Scientist: What surface of the target does the binder cover?

Colleague: A helical face of a DUF6247 family protein from Nocardiopsis, where hydrophobic side chains lie among charged ones. The binder is an antibody Fv. Every structure and binding outcome we discuss comes from a prediction model, not from measurement.

Scientist: Here are the sequences, numbered sequentially along each chain.

Target: MPADTPIIPQPEATPEALREAVSVLAPERLGEFQRELSRAEADQRASPGMQPLRVFSAKWSQFAALHRFPERSERMRSLEASLATEADPAKSREAIRAISDLLAEVDAEITFGARSARPNAH

Starting design: VH: EVQLLESGGGLVQPGGSLRLSCAASGFELFWELLMWVRQAPGKGLEWVSSITGYLGLTFYADTVKGRFTISRDNSKNTLYLQMNSLRAEDTAVYYCARFDFEDDEFKTYWGQGTLVTVSS VL: QSALTQPASVSGSPGQSITISCTGTSSDNGLSDFGSWYQQHPGKAPKLMIYDVSRRPSGVSNRFSGSKSGNTASLTISGLQAEDEADYYCSSPFGRRPWVFGTGTKVTVL

Predicted structure:
Amino acid sequence: MPADTPIIPQPEATPEALREAVSVLAPERLGEFQRELSRAEADQRASPGMQPLRVFSAKWSQFAALHRFPERSERMRSLEASLATEADPAKSREAIRAISDLLAEVDAEITFGARSARPNAH
Amino acid sequence: EVQLLESGGGLVQPGGSLRLSCAASGFELFWELLMWVRQAPGKGLEWVSSITGYLGLTFYADTVKGRFTISRDNSKNTLYLQMNSLRAEDTAVYYCARFDFEDDEFKTYWGQGTLVTVSS
Amino acid sequence: QSALTQPASVSGSPGQSITISCTGTSSDNGLSDFGSWYQQHPGKAPKLMIYDVSRRPSGVSNRFSGSKSGNTASLTISGLQAEDEADYYCSSPFGRRPWVFGTGTKVTVL
Repeated sequence: MPADTPIIPQPEATPEALREAVSVLAPERLGEFQRELSRAEADQRASPGMQPLRVFSAKWSQFAALHRFPERSERMRSLEASLATEADPAKSREAIRAISDLLAEVDAEITFGARSARPNAH
Repeated sequence: EVQLLESGGGLVQPGGSLRLSCAASGFELFWELLMWVRQAPGKGLEWVSSITGYLGLTFYADTVKGRFTISRDNSKNTLYLQMNSLRAEDTAVYYCARFDFEDDEFKTYWGQGTLVTVSS
Repeated sequence: QSALTQPASVSGSPGQSITISCTGTSSDNGLSDFGSWYQQHPGKAPKLMIYDVSRRPSGVSNRFSGSKSGNTASLTISGLQAEDEADYYCSSPFGRRPWVFGTGTKVTVL
């Protein structure tokens, strides 16, 4: 499959780099980003062993990897949205599978090792 | 390894409320199709609720619509089931589950369950 | 809600083959080409044994096989062993009616 040119390169998995990526790729999500970051920082101070900043960074790295290619993000949205309206169980099951395949592609691009944490990312 | 751990079960009076938690490890739950499945003592499995990953679309069994709310907290990698207006027939072991595909193979992951008892 | 109907119990002796049926009650209740079977031992979570009617996940013994004819799915356990004694549920995948589980079958090994 020929690669599209991404809007941005994959960002570093730091809150600052990820904020910059979200500001370009999906500025409407900055509020959500900041709320999740603030909570992850508070939880990190309260329970450092839980690693909530790592979980936060993994999610937003995956988000950036998905959204830096507009075709990917449109496909993910379309596949999930179809689950609300699709009456045929076979088509719904195909959509769930396609979502998993798209996430596996996304995980392959992330430098964080989140790939080993996802069962379908072998 | 992928693990799911339910908590928050207990004894509650009819009409009461309870929130179940499902802590996930080994994966980022944001992206995944997750669900609650319950099993009344001596009875079969009953799907309760699901949430999709990317859009967060929620689905509910008719028996719980309007009373139960599925949600998640991505910063804690935790799925929740808020149960309100509880009834005796809600008494069950509640399982958290993830259903996914890996290398063309369907896989399911289940927690060990948490018991909810609704009794006067 | 629609249910997938299974016999309440099936029994067999070690080494025999047994078959568990799962019959839908309407065309939209998920006896499609994507039905599954789950095994559950007492006190434990269910385990996926068969998906997509007849496909076996990695790590599941080839003694377990699935099939479908019309509105009835079947799980066959060949070479029955003591460890196969458990409850078994058929299930259908997503659609307008989300997951439906069958009524369950208790398998007893004599």

Binder residues carry VH or VL, and all others are the target's. How does the starting design sit?

Colleague: VH Trp31 lies against Gln62, Phe63, Leu66 and Leu103. CDR-H2 surrounds Glu80 with hydrogen bonds, while CDR-H3 and the VL loops meet Arg93, Ile96 and Arg97. This is our working design until a trial improves on it.

Scientist: The first trial is VH Leu33Ala + VH Phe101Leu. What happens?

Colleague: The predicted effect is strongly negative. VH Leu33 in CDR-H1 grazes Ile96, and VH Phe101 in CDR-H3 rests against Arg93, Ile96 and Arg97. Shrinking both may leave too little nonpolar surface around Ile96, but the variant has no reliable pose to confirm that.

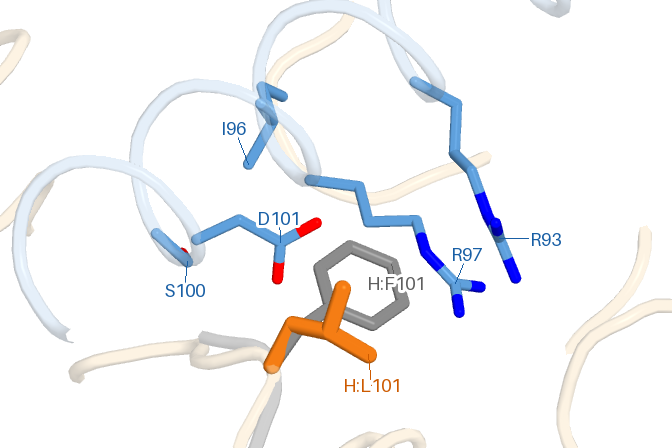
VH Phe101Leu laid onto the working design's pose near Arg93, Ile96 and Arg97, with the old side chain gray, the new one orange and target residues blue. Each close-up shows one of several predicted models, with close polar atoms joined by dashes; some don't hold up in repeat predictions, and the text doesn't count them.

Scientist: What about VL Phe34Met + VL Phe94Gly?

Colleague: Strongly negative in the prediction, with no dependable placement. VL Phe34 in CDR-L1 covers Ala90 and Arg93, and VL Phe94 in CDR-L3 covers Ile96. Methionine remains hydrophobic, whereas glycine removes the side chain and may loosen the loop. Their effects cannot be separated here.

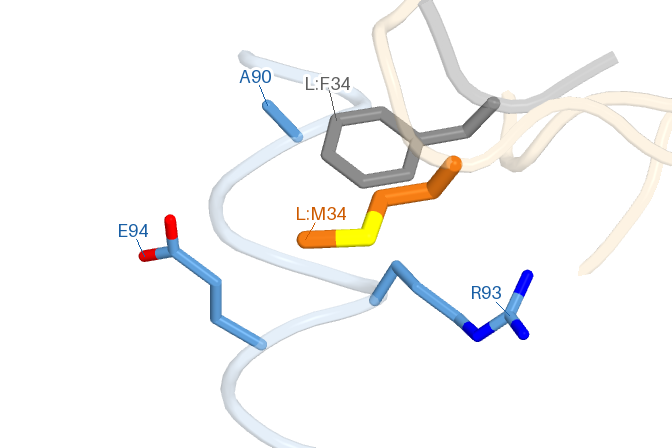
VL Phe34Met with target Ala90, Arg93 and Glu94.

Scientist: And VH Gly26Pro + VH Glu28Met + VH Thr52Ala?

Colleague: The predicted effect is negative by a wide margin, and the pose becomes uncertain. In CDR-H1, VH Gly26 has no lasting contact and VH Glu28 touches Val55. VH Thr52 in CDR-H2 hydrogen-bonds to Glu80. Alanine lacks the hydroxyl for that, and proline restricts the backbone, so either could contribute.

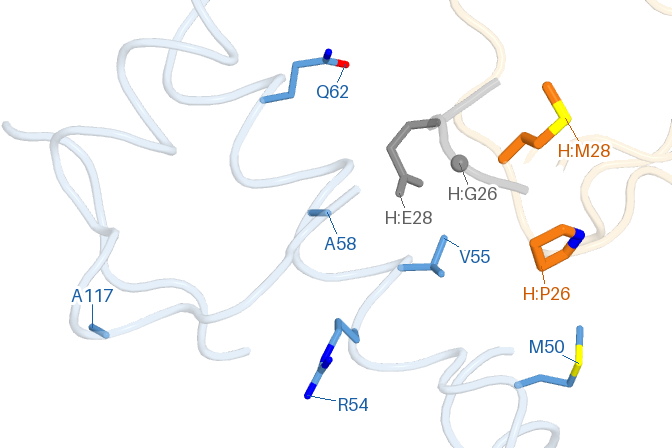
VH Glu28Met + VH Gly26Pro with target Met50, Arg54, Val55 and Ala58.

Scientist: How does VH Leu55Lys + VH Asp104Val + VH Tyr109Arg fare?

Colleague: A large negative effect is predicted, without a trustworthy pose. VH Leu55 in CDR-H2 lies along Arg77, Glu80 and Ala81, so lysine would bring positive charge near an arginine. In CDR-H3, valine cannot keep the salt bridge from VH Asp104 to Arg97, while VH Tyr109 has no steady contact to lose.

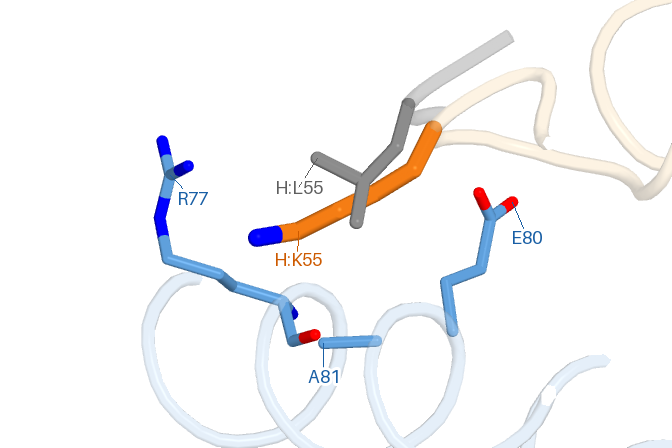
VH Leu55Lys laid onto the working design's pose beside Arg77, Glu80 and Ala81.

Scientist: What comes of VH Glu28Ser + VH Leu57Ile + VH Glu102Gly?

Colleague: The predicted effect is positive, and this becomes the working design. VH Ser28 gives up the Val55 contact. In CDR-H2, VH Ile57 settles against Ala84, which leucine only brushed. VH Gly102 forms a backbone hydrogen bond to Arg97 where glutamate had no steady partner, perhaps because glycine lets CDR-H3 bend. VH Ser75 also reaches Glu36, although VH Phe101 and VH Asp104 let go of Arg97. No single replacement can take the credit.

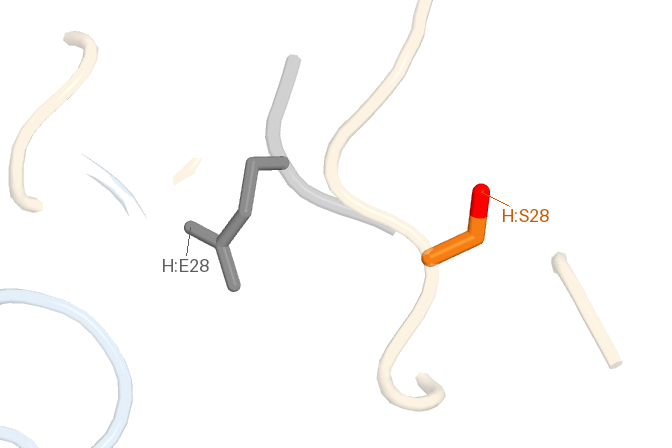
VH Glu28Ser with the old binder laid onto the new pose, and no target residue near enough to draw.

Scientist: Next is VH Leu29Val + VH Trp31Arg + VL Asp52Gly.

Colleague: That comes out sharply negative, with no firm pose predicted. In the working design, VH Leu29 has no regular contact and VH Trp31 only skims Leu103. VL Asp52 in CDR-L2 forms salt bridges with Arg93 and Arg97. Losing that acid could be costly, as could placing arginine near a leucine.

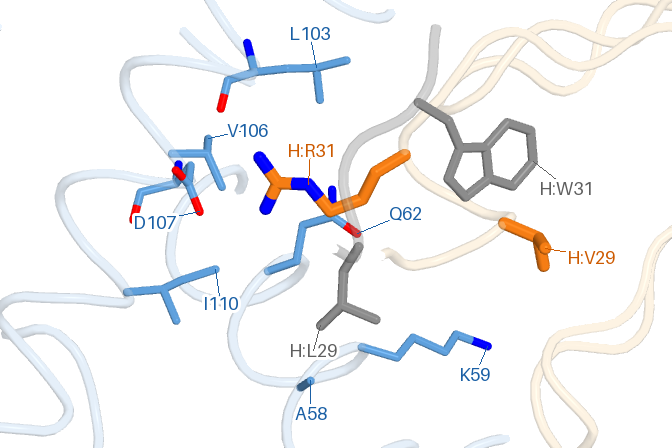
VH Trp31Arg + VH Leu29Val laid onto the working design's pose near Lys59, Gln62, Leu103 and Asp107.

Scientist: What does VH Tyr54Lys + VH Gly56Arg + VH Phe101Lys do?

Colleague: Its predicted effect is heavily negative, and the binder is no longer placed reliably. VH Tyr54 in CDR-H2 nestles among Leu66, His67, Met76, Arg77 and Glu80, hydrogen-bonding to His67 and, through its backbone, Glu80. VH Gly56 just reaches Glu80. VH Phe101 covers Arg93 and Ile96, with a backbone bond to Ser100. Trading rings for positive charges probably suits this arginine-rich surface poorly.

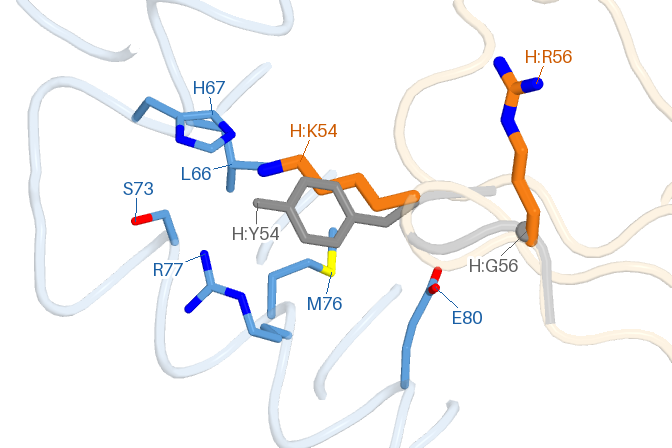
VH Tyr54Lys + VH Gly56Arg laid onto the working design's pose near Leu66, His67, Arg77 and Glu80.

Scientist: And VH Tyr54His + VL Phe94Met?

Colleague: The prediction is strongly negative, leaving the pose unresolved. Histidine is shorter than tyrosine and may not both fill the space by Leu66 and Met76 and reach His67. Methionine also removes the flat ring that VL Phe94 now holds against Arg93.

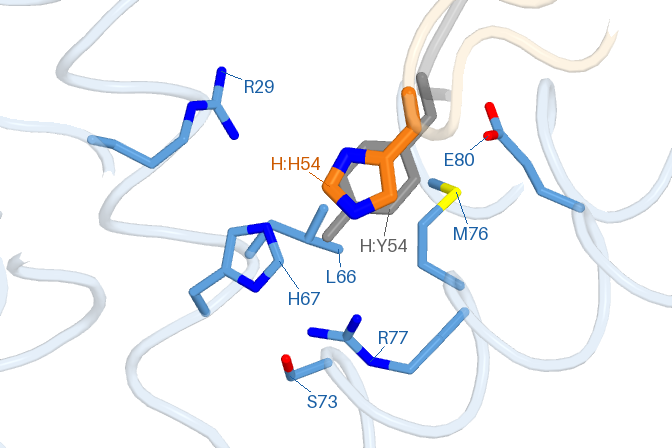
VH Tyr54His with target Leu66, His67, Met76, Arg77 and Glu80.

Scientist: How about VH Thr52Tyr + VL Phe94Tyr?

Colleague: The predicted effect is large and negative, with no convincing pose. VH Thr52 sits against Glu80 and hydrogen-bonds to it, and tyrosine would carry the hydroxyl much farther out. VL Tyr94 keeps a ring for Arg93 but adds a polar tip, whose influence is unknown.

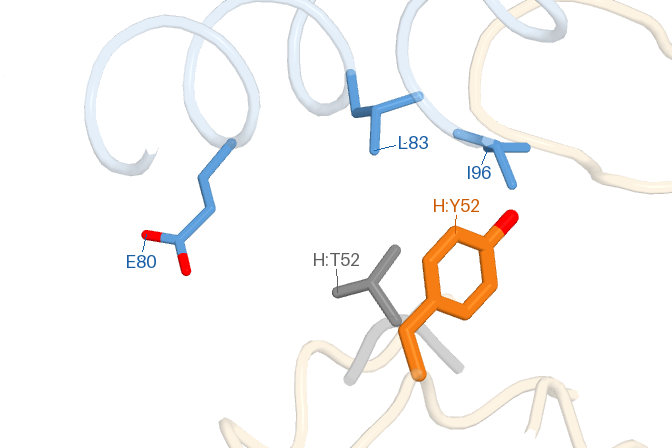
VH Thr52Tyr with target Glu80, Leu83 and Ile96.

Scientist: What follows from VH Thr52Lys + VH Gly102Asp?

Colleague: A steeply negative predicted effect, and an unsettled pose. Lysine complements Glu80 in charge but may be too long for the threonine's place. Aspartate could likewise restrict the backbone through which VH Gly102 bonds to Arg97. Opposite charges alone appear insufficient.

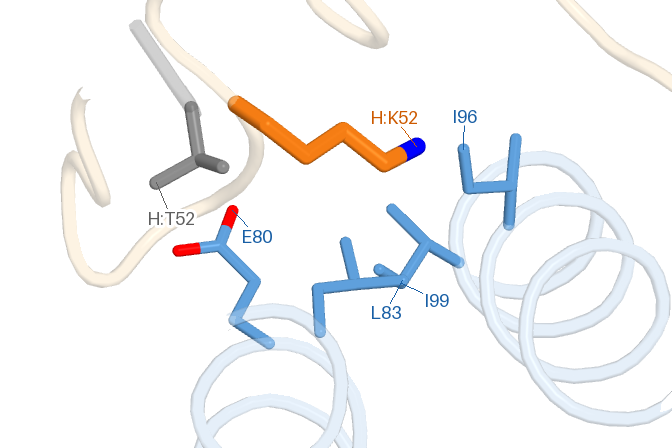
VH Thr52Lys laid onto the working design's pose near Glu80, Leu83, Ile96 and Ile99.

Scientist: Now VH Gly53Asn + VH Leu55Val + VL Asp52Thr?

Colleague: Here the predicted effect is very negative, and no pose is credible. VH Gly53 and VH Leu55 both bond to Glu80 through their backbones. A new side chain at one and branching near the backbone at the other might distort CDR-H2. Threonine also lacks the charge that pairs VL Asp52 with Arg93 and Arg97.

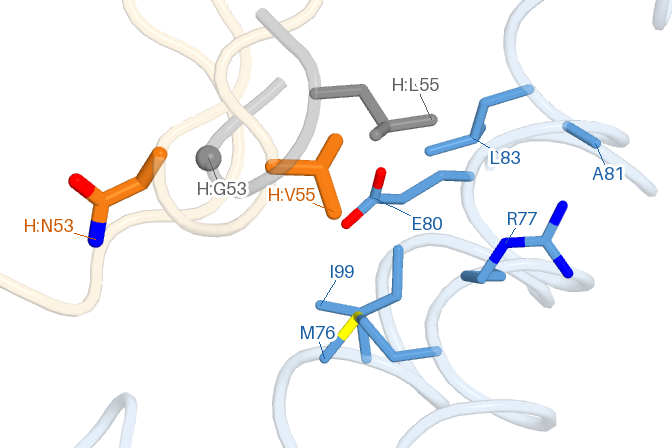
VH Leu55Val + VH Gly53Asn with target Arg77, Glu80, Ala81 and Leu83.

Scientist: What is the outcome of VH Leu33His + VL Phe94Trp?

Colleague: It is positive in the prediction, and both replacements enter the working design. VL Phe94 touched Arg93, whereas tryptophan spreads across Leu83, Ser92, Arg93 and Ile96. VH His33 lightly meets Glu80 and Leu83, where leucine had no steady contact. VH Phe101 leaves Arg93, and VH Gly102 loses its Arg97 bond. The broader ring plausibly fills the site better, though histidine may contribute.

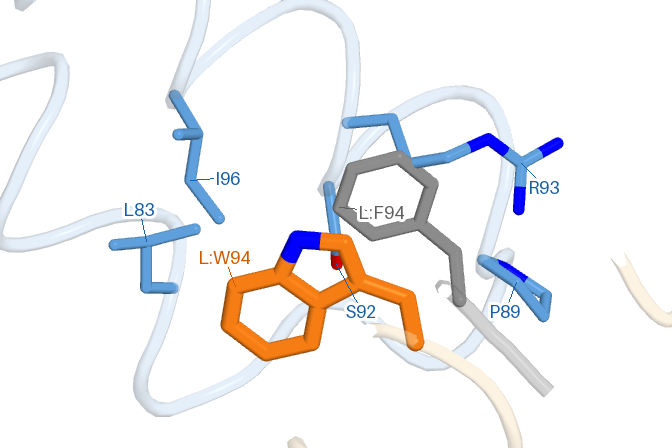
VL Phe94Trp with target Leu83, Ser92, Arg93 and Ile96.

Scientist: And VH Phe101Leu + VL Phe34Met?

Colleague: The predicted effect is positive, so the working design takes both. VH Leu101 trades the ring's Ile96 contact for contact and a backbone hydrogen bond with Ser100. VL Met34 lies along Arg93, Ile96 and Arg97, where phenylalanine no longer had a steady partner. VH Phe106 reaches Arg97 and Ser100, VL Asp33 forms a salt bridge with Arg97, and VH Asp103 leaves the like-charged Asp101. Both replacements appeared in earlier negative trials, so their value probably depends on the residues around them.

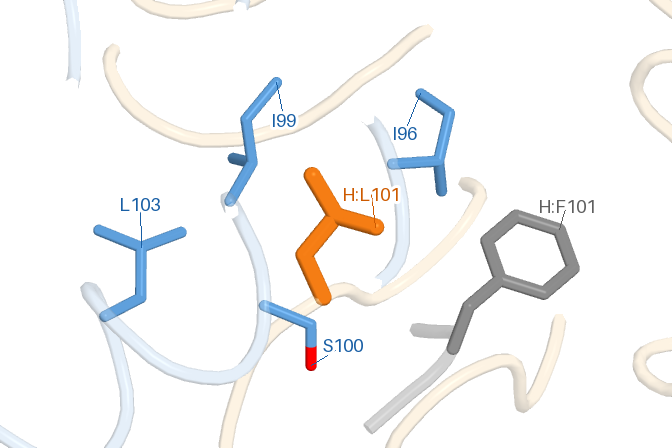
VH Phe101Leu with the old binder laid onto the new pose, near Ile96, Ile99, Ser100 and Leu103.

Scientist: What about VH Phe30Tyr + VL Gly95Lys?

Colleague: A strongly negative effect is predicted. VH Tyr30 in CDR-H1 keeps the Lys59 contact, while VL Lys95 in CDR-L3 loses glycine's slight touch on Pro89 and Arg93. The pose shifts: VL Asp33 gains a salt bridge with Arg93, but VL Ser32 leaves that residue, and VH Phe106 leaves Arg97 and Ser100. Lysine may disturb its loop, though the contacts do not establish the cause.

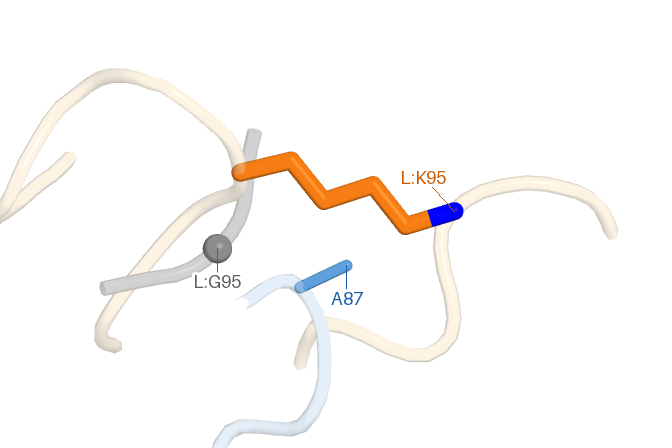
VL Gly95Lys with the old binder laid onto the new pose, near Ala87.

Scientist: Which design is best overall?

Colleague: The working design carrying VH Glu28Ser + VH Leu33His + VH Leu57Ile + VH Phe101Leu + VH Glu102Gly + VL Phe34Met + VL Phe94Trp. Its predicted binding is far better than the starting design's, and its interface is modelled with confidence.

Final design: VH: EVQLLESGGGLVQPGGSLRLSCAASGFSLFWEHLMWVRQAPGKGLEWVSSITGYLGITFYADTVKGRFTISRDNSKNTLYLQMNSLRAEDTAVYYCARFDLGDDEFKTYWGQGTLVTVSS VL: QSALTQPASVSGSPGQSITISCTGTSSDNGLSDMGSWYQQHPGKAPKLMIYDVSRRPSGVSNRFSGSKSGNTASLTISGLQAEDEADYYCSSPWGRRPWVFGTGTKVTVL

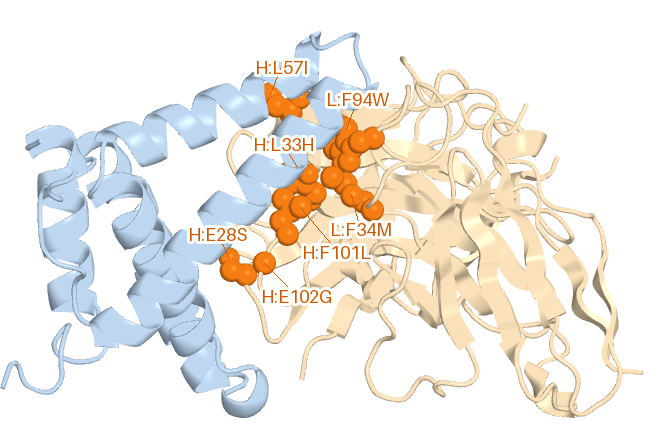
The final complex, with the target pale blue, the binder pale orange and side chains that differ from the start as orange spheres.

Scientist: So what does this target want from a binder?

Colleague: The predictions favor a compact CDR-H2 around Glu80, with a small hydroxyl side chain at VH Thr52 and backbone bonds from VH Gly53, VH Tyr54 and VH Leu55. They favor large aromatics at VH Trp31 by Phe63 and Leu103, VH Tyr54 by Leu66 and His67, and VL Trp94 by Leu83 and Ile96. Hydrophobic VH Ile57 and VH Phe59 cover Ala84, while VL Met34, VH Leu101 and VH Phe106 cover the stretch from Arg93 to Ser100. Arg97 takes acidic partners: VH Glu105, VL Asp33 and VL Asp52.

With the caution that every trial combines replacements, the predictions argue against adding lysine or arginine to these loops, removing the acid at VL Asp52, or disturbing the residues that hold Glu80.